# Side-chain swaps in a nanobody against a bacterial phosphohydrolase

The target is a bacterial phosphohydrolase: MTEPKQGWFQTSTGTQFTLPNFNPRLIDIEDIAHALSQQCRFNGHTWNFYSVAEHSVRVSKEVPVEDRLWGLLHDASEAYLGDVVKPLKVLLPDYQKMEDDLMRVICGVFDLPSRMPESVKRADLVLLATERRDMTFDLDSNNVAVWDDLVGVDPLVGRISSWSYIEAKQRFLQRFEELT

The starting binder is a 125-residue nanobody (VHH): QVQLVESGGGSVQAGGSLRLSCAASGRTIRLVNMAWFRQAPGKERENVAVIRGYTGRTYYAESVKGRFTISRDNAKNTVYLQMNSLKPEDTAVYYCAAEELNADKTYGPSDFDYWGQGTQVTVSS

Folding the sequences together gives this model.
């Protein structure tokens, strides 16, 4: 079997990040924070800008102390691979494998258990419910689509007022420093 | 390239204490895993303690647990080994070492990329 050729792209710190064989020595928290702060949640279909970095900080605040770093970094692979909506990702098994492989590498670099804690999975759903309430359009007169994953999930009490990409990067890095 | 310079070695009586320092340059110590190794005469180099880069999580050889503490000062880019309750079998050349961050948690000498020149620790009865 021939192996796929290594490709690469330049990250915000100037690193030549290679794929599909991921080198853990190329993982950099500054690149993660920078990229996630400029990536829109919901493929950009929120009514106002809302970043993956902001989502990540908010998830980290909803889990027990031992899981907070996992919560902050749970979408860190997207800093390098981008976000792909679930219906498309299902059609792209090589992408799913690369995403899983990269997240495993990231976990090793940051001393995280390789499996996502149940608390992080639950907090991610709570934030999804909260974000749907606060960041997506309410179309009551047109019957809002049922989000099956959110059945029985209560959003947070507080309302989200989203951050700029500059503030999101700053808060992500600050949170990382607090948790390490 | 990472450069490592050890200091603080010397002679001490059994039961005493020493503190080793490892000044690093060329890379911030948060971006590498740092370790102390030792090599007694006629023996293979063995890992004593590790401090992982981003998290600062520490690991110790069983023979030194409770007696030795690895620590760091990120502002000074320096790693320390506090050695308490020293025994004659702790006599060795102590080496500071660094490896690039990685997912593996094996800490043999072949896993480390950068080495200091070593400092002698002698513990007399």

The site brings together target residues between Pro24 and Glu30, between Val105 and Asp111, and between Phe176 and Thr180, along with Leu69. It is mostly helical and mixes hydrophobic and charged side chains. The nanobody meets it with its three binding loops, CDR1, CDR2 and CDR3. Numbering runs sequentially along each chain and follows no antibody scheme.

Every structure and outcome here comes from computational prediction, and none from an experiment. Each candidate is compared with its parent, the best design so far.

## Asp113Phe

What happens when an aromatic ring replaces an acid in CDR3?

Asp113Phe is predicted to bind worse than the parent. The binder's Asp113 forms a salt bridge with target Arg25, while the candidate cannot be placed reliably on the target. Losing the charge pair is a likely cause, and Asp113 stays.

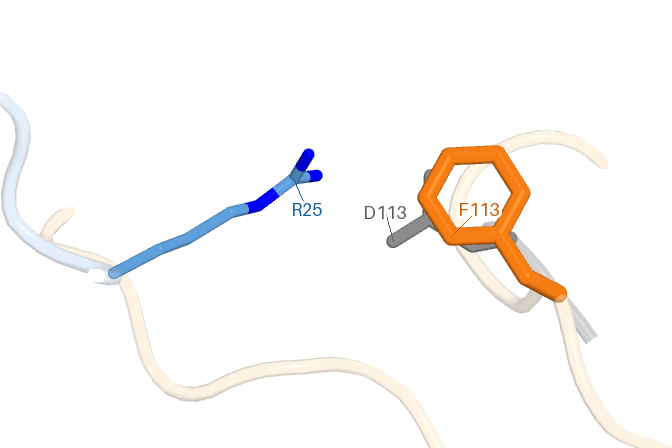
Asp113Phe beside target Arg25, with the old side chain in gray, the new one in orange and the target in blue. The close-ups each come from a single predicted structure, whose polar contacts are dashed; the description keeps to bonds found in a majority of the models.

## Tyr54Ile

Can an aliphatic side chain stand in for this CDR2 tyrosine?

Computed binding goes down with Tyr54Ile. The parent's tyrosine nestles against target Ile29, Val109, Phe110 and Phe176 and hydrogen-bonds to the Ile29 backbone. No dependable complex emerges with isoleucine, which is hydrophobic but has no hydroxyl and probably cannot fill the same space.

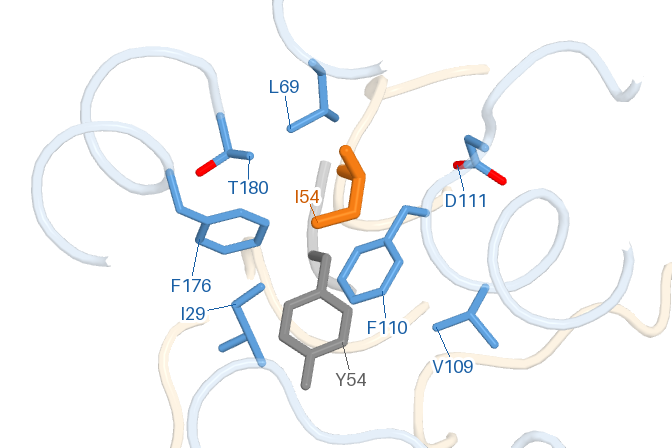
Tyr54Ile among target residues including Ile29, Val109, Phe110 and Phe176.

## Asn102Thr

Does exchanging one small polar residue for another matter in CDR3?

Asn102Thr is expected to be a weaker binder. Asparagine rests against target Pro24, and with threonine the binding arrangement becomes uncertain. Branching close to the backbone might disturb the loop, but the contacts alone do not explain the result.

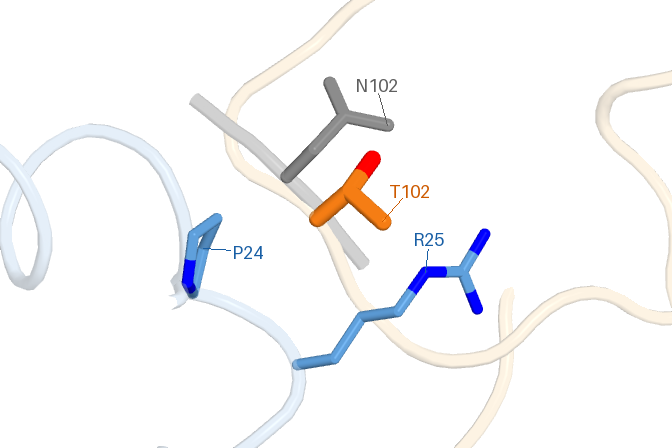
Asn102Thr near target Pro24 and Arg25.

## Arg57Gly

How does the binder fare without this CDR2 side chain?

Arg57Gly lowers computed binding. In the parent, arginine lies against target Asp111 and hydrogen-bonds to its backbone. The candidate has no trustworthy placement, plausibly because glycine offers no side chain to reach that residue.

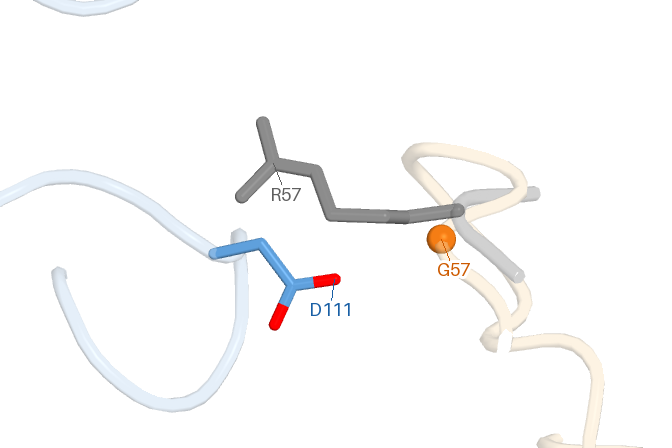
Arg57Gly with target Asp111.

## Arg57Asp

What if the same position carries a negative charge?

Arg57Asp is predicted to bind worse. Arginine's contacts with target Asp111 give way to a poorly defined complex. Aspartate may repel the target's acid, although the glycine result suggests that losing arginine is costly in itself.

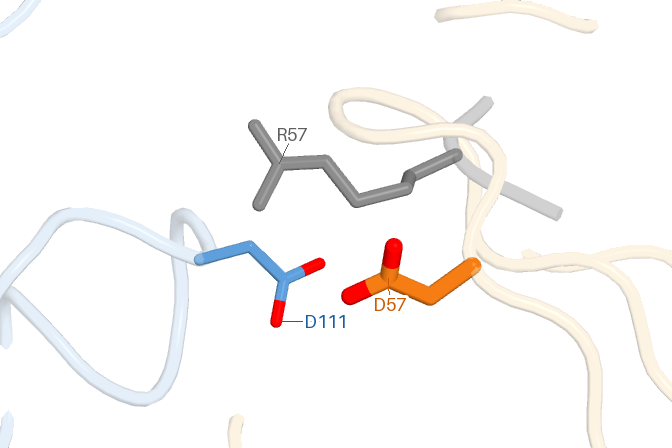
Arg57Asp with target Asp111.

## Arg30Gln

Can a neutral amide do the work of this CDR1 arginine?

Arg30Gln gives a weaker predicted binder. Arginine makes a salt bridge with target Glu177 and a hydrogen bond to Thr180, whereas the candidate's position on the target is unresolved. Glutamine can still hydrogen-bond, so the missing charge or shorter reach probably matters.

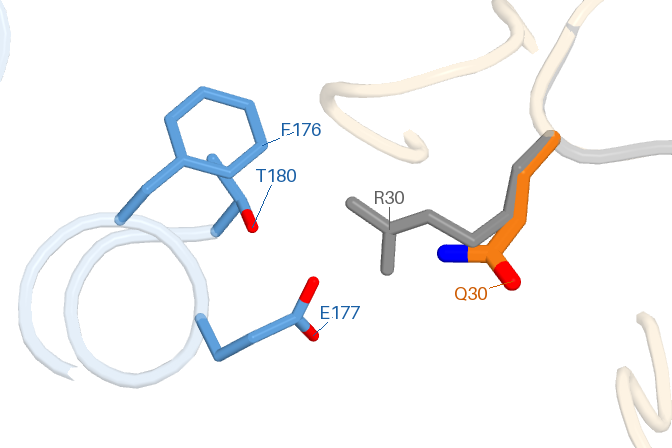
Arg30Gln laid onto the parent's pose, with target Phe176, Glu177 and Thr180.

## Thr55Arg

What does another positive charge do in CDR2?

With Thr55Arg, computed binding falls. The parent's threonine fits against target Phe110 and Asp111 and hydrogen-bonds to the latter. Arginine could in principle pair with that acid, but no reliable complex is found. It may be too large for this spot.

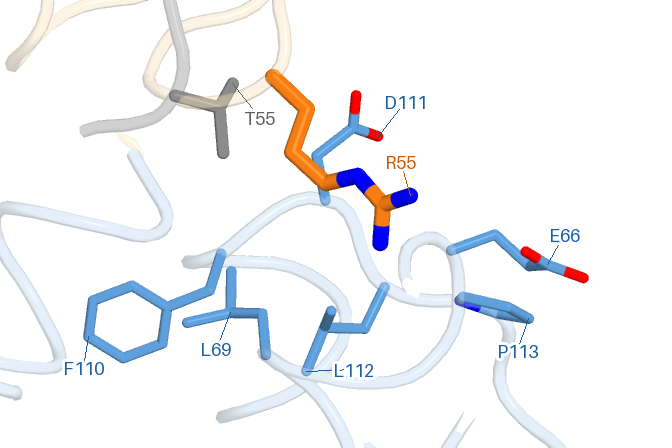
Thr55Arg amid target residues including Glu66, Leu69, Phe110 and Asp111.

## Thr55Val

Is threonine's shape enough without its hydroxyl?

Thr55Val is predicted to bind worse. Valine is about the same size but cannot form the side-chain hydrogen bond to target Asp111, and the candidate's placement is doubtful. Together, the swaps here suggest a need for a residue both small and polar.

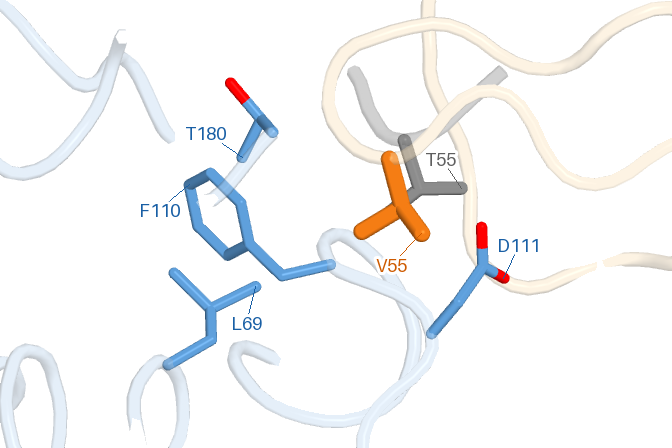
Thr55Val with target Leu69, Phe110, Asp111 and Thr180.

## Glu100Met

How does a flexible, nonpolar residue compare with this CDR3 glutamate?

Glu100Met is expected to bind more weakly. Glutamate lies against target Arg25 without a salt bridge, and the methionine version settles into no convincing arrangement. That contact alone does not explain the drop.

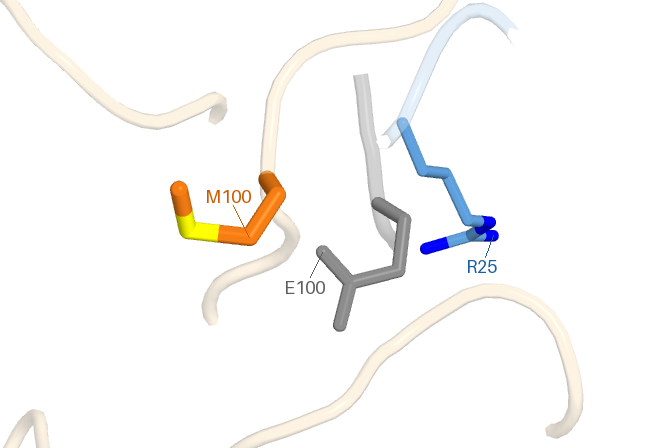
Glu100Met beside target Arg25.

## Arg52Met

Can a long, uncharged side chain replace this CDR2 arginine?

Computed binding goes down with Arg52Met, so the starting design remains the parent. Arginine presses against target Asp111, forms a salt bridge with it and hydrogen-bonds to the Gly108 backbone. Methionine can supply neither polar interaction, which may be why its complex is uncertain.

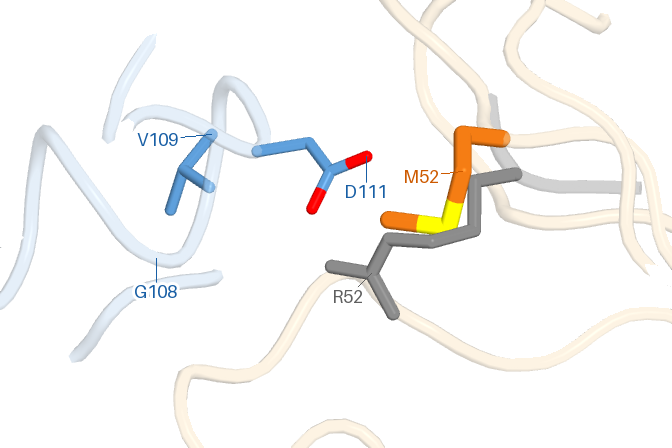
Arg52Met with target Gly108, Val109 and Asp111.

## Leu31Lys

What follows when a CDR1 leucine becomes a lysine?

Leu31Lys is predicted to bind far better and becomes the parent. Leucine has no lasting contact with the target, while lysine forms a salt bridge with target Asp28. The gain most likely comes from giving this loop acid a partner at a position that previously contributed little.

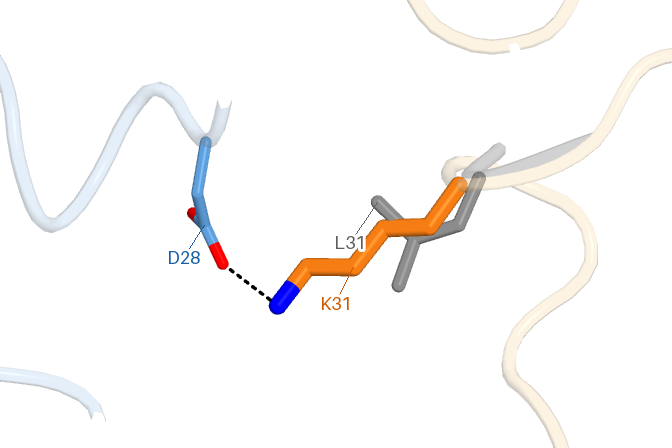
Leu31Lys beside target Asp28.

## Arg52Asn

With Lys31 in place, can binder position 52 take a short amide?

Arg52Asn is expected to be a far weaker binder than the new parent. Arginine ties target Asp111 to the binder and reaches the Gly108 backbone, but asparagine yields no credible placement. It probably lacks both the length and the charge required.

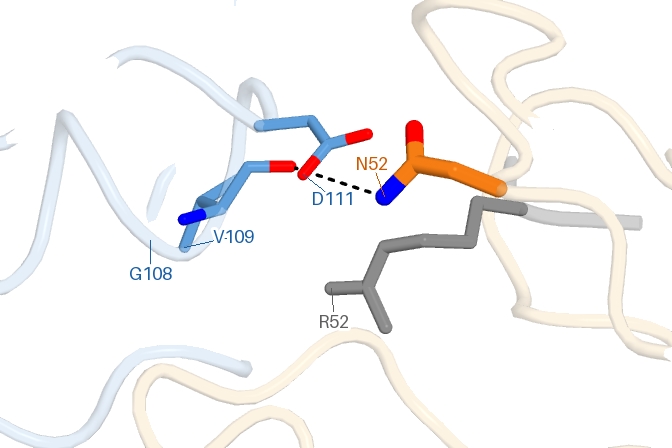
Arg52Asn with target Gly108, Val109 and Asp111.

## Arg52Gln

How does a longer amide fare there?

Computed binding drops sharply with Arg52Gln. Glutamine still touches target Asp111 and hydrogen-bonds to the backbone of Val109 instead of Gly108, but the salt bridge is gone. The binder's Thr55 also loses its hydrogen bond and packing with Asp111. Arg52 is kept, and appears to support its neighbor as well as supplying charge.

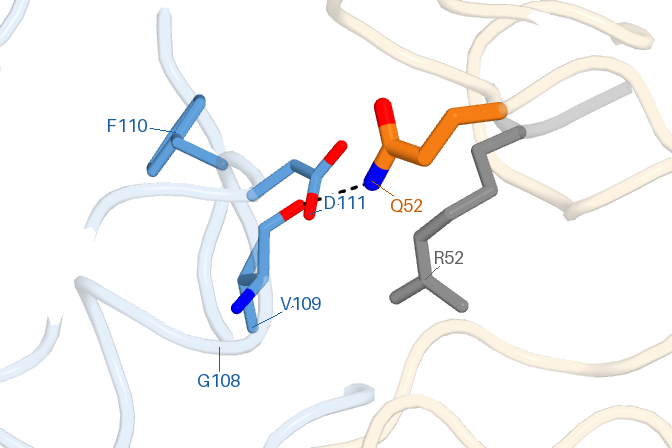
Arg52Gln with target Gly108, Val109, Phe110 and Asp111.

## Leu101Val

What does shortening this hydrophobic CDR3 residue do?

Leu101Val is predicted to bind worse. Both leucine and valine touch target Val109, so the contacts give no clear reason. The shorter side chain may fit less closely.

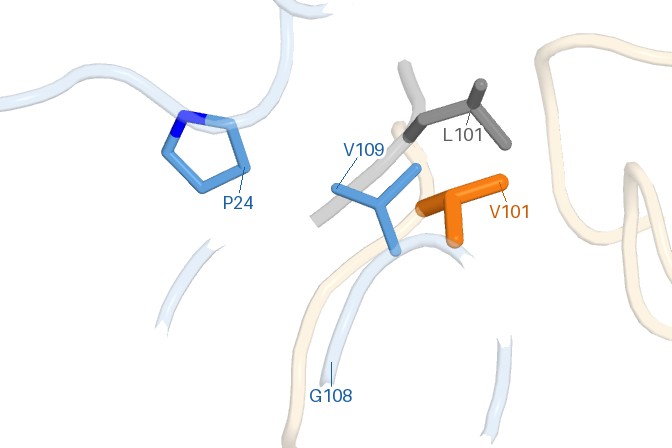
Leu101Val with target Pro24, Gly108 and Val109.

## Leu101Gln

What about a polar side chain at the same position?

Computed binding goes up with Leu101Gln, which joins Lys31 in the parent. Glutamine keeps the contact with target Val109, adds one with Arg25 and hydrogen-bonds to the backbones of Pro24 and Ile27. The binder's Ala103 also comes against target Pro24. A longer side chain with a polar tip seems to suit this mix of hydrophobic surface and exposed backbone.

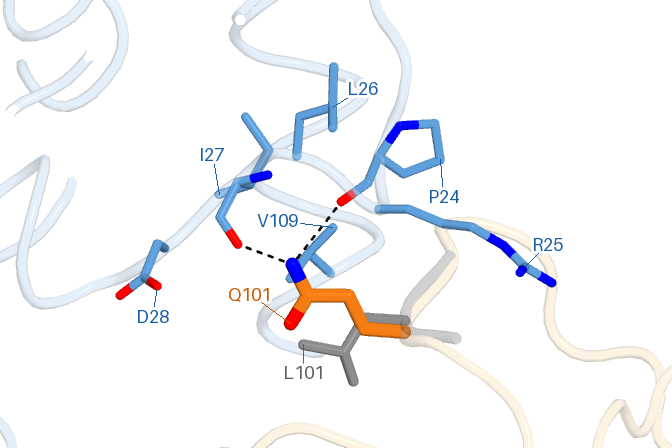
Leu101Gln with target Pro24 through Asp28 and Val109.

## Glu100Leu

How does this parent respond to leucine in place of Glu100?

Glu100Leu leaves predicted binding about the same and is not carried forward. Leucine lies against target Arg25 as glutamate does. The binder's Lys31 gains packing with target Asp28, while Gln101 loses its hydrogen bonds to the target backbone, and these changes may offset each other. A negative charge therefore looks dispensable here. Methionine's poorer result could reflect its shape or its different parent.

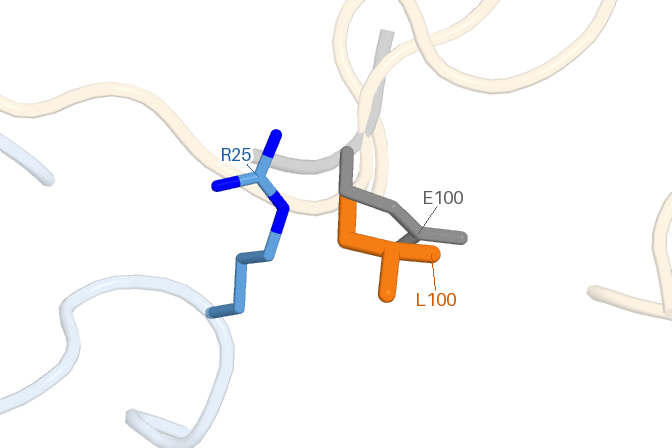
Glu100Leu beside target Arg25.

## Glu99Gln

Does it matter if this CDR3 acid becomes an amide?

Glu99Gln is expected to be a stronger binder and becomes the parent. Neither residue makes steady contact with the target, so the effect is presumably indirect, perhaps through loop shape or reduced negative charge near an acidic site. The binder's Lys31 gains packing with target Asp28, and Gln101 loses its hydrogen bonds to target Pro24 and Ile27. The same shifts accompany the neutral Glu100Leu swap, so they do not explain the gain.

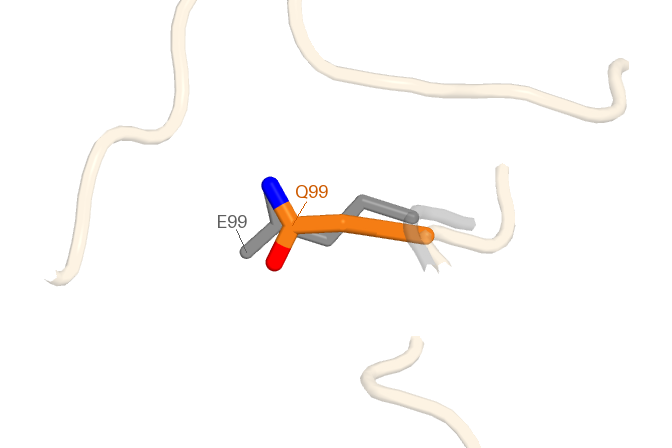
Glu99Gln, with no target residue close enough to be drawn.

## Leu31Lys + Glu99Gln + Leu101Gln

The best design overall carries these three swaps: QVQLVESGGGSVQAGGSLRLSCAASGRTIRKVNMAWFRQAPGKERENVAVIRGYTGRTYYAESVKGRFTISRDNAKNTVYLQMNSLKPEDTAVYYCAAQEQNADKTYGPSDFDYWGQGTQVTVSS

It is predicted to bind far better than the starting nanobody, and its interface is modelled with confidence.

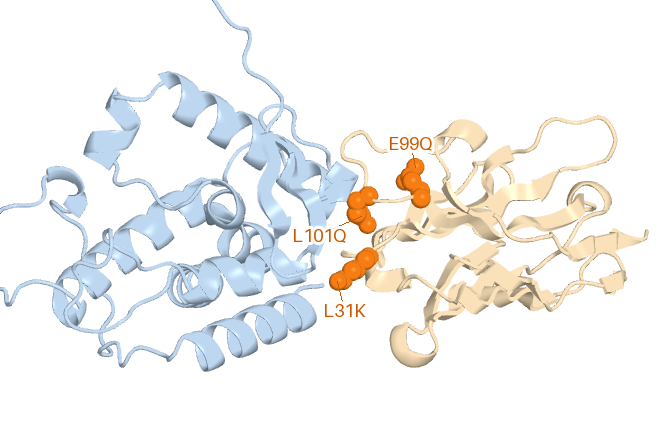
The whole final complex, with the target in pale blue, the binder in pale orange and the side chains of Lys31, Gln99 and Gln101 as orange spheres.

## What this target wants from a binder

The predictions favor an aromatic anchor surrounded by matched charges. The binder's Tyr54 covers the hydrophobic patch of target Ile29, Val109, Phe110 and Phe176 while hydrogen-bonding to the backbone. Nearby, target Asp111 is met by the binder's long, positive Arg52, Arg57 and Lys105 and by the small hydroxyl-bearing Thr55. In CDR1, Arg30 and Lys31 pair with target Glu177 and Asp28, and introducing that lysine gives the largest computed gain. The binder's Asp113 supplies the opposite charge for target Arg25.

In CDR3, the predictions favor glutamine at positions 99 and 101. Gln101 keeps its contact with target Val109 in the final design, but its backbone hydrogen bonds do not persist and appear optional. Position 100 accommodates glutamate or leucine, at least alongside Lys31 and Gln101.

The swaps to avoid, as modelled, are those that remove the binder's arginines at 30, 52 or 57, its acid at 113, its ring at 54 or its compact polar side chain at 55. Methionine at 100, valine at 101 and threonine at 102 are also disfavored in the parents tested, for less clear reasons.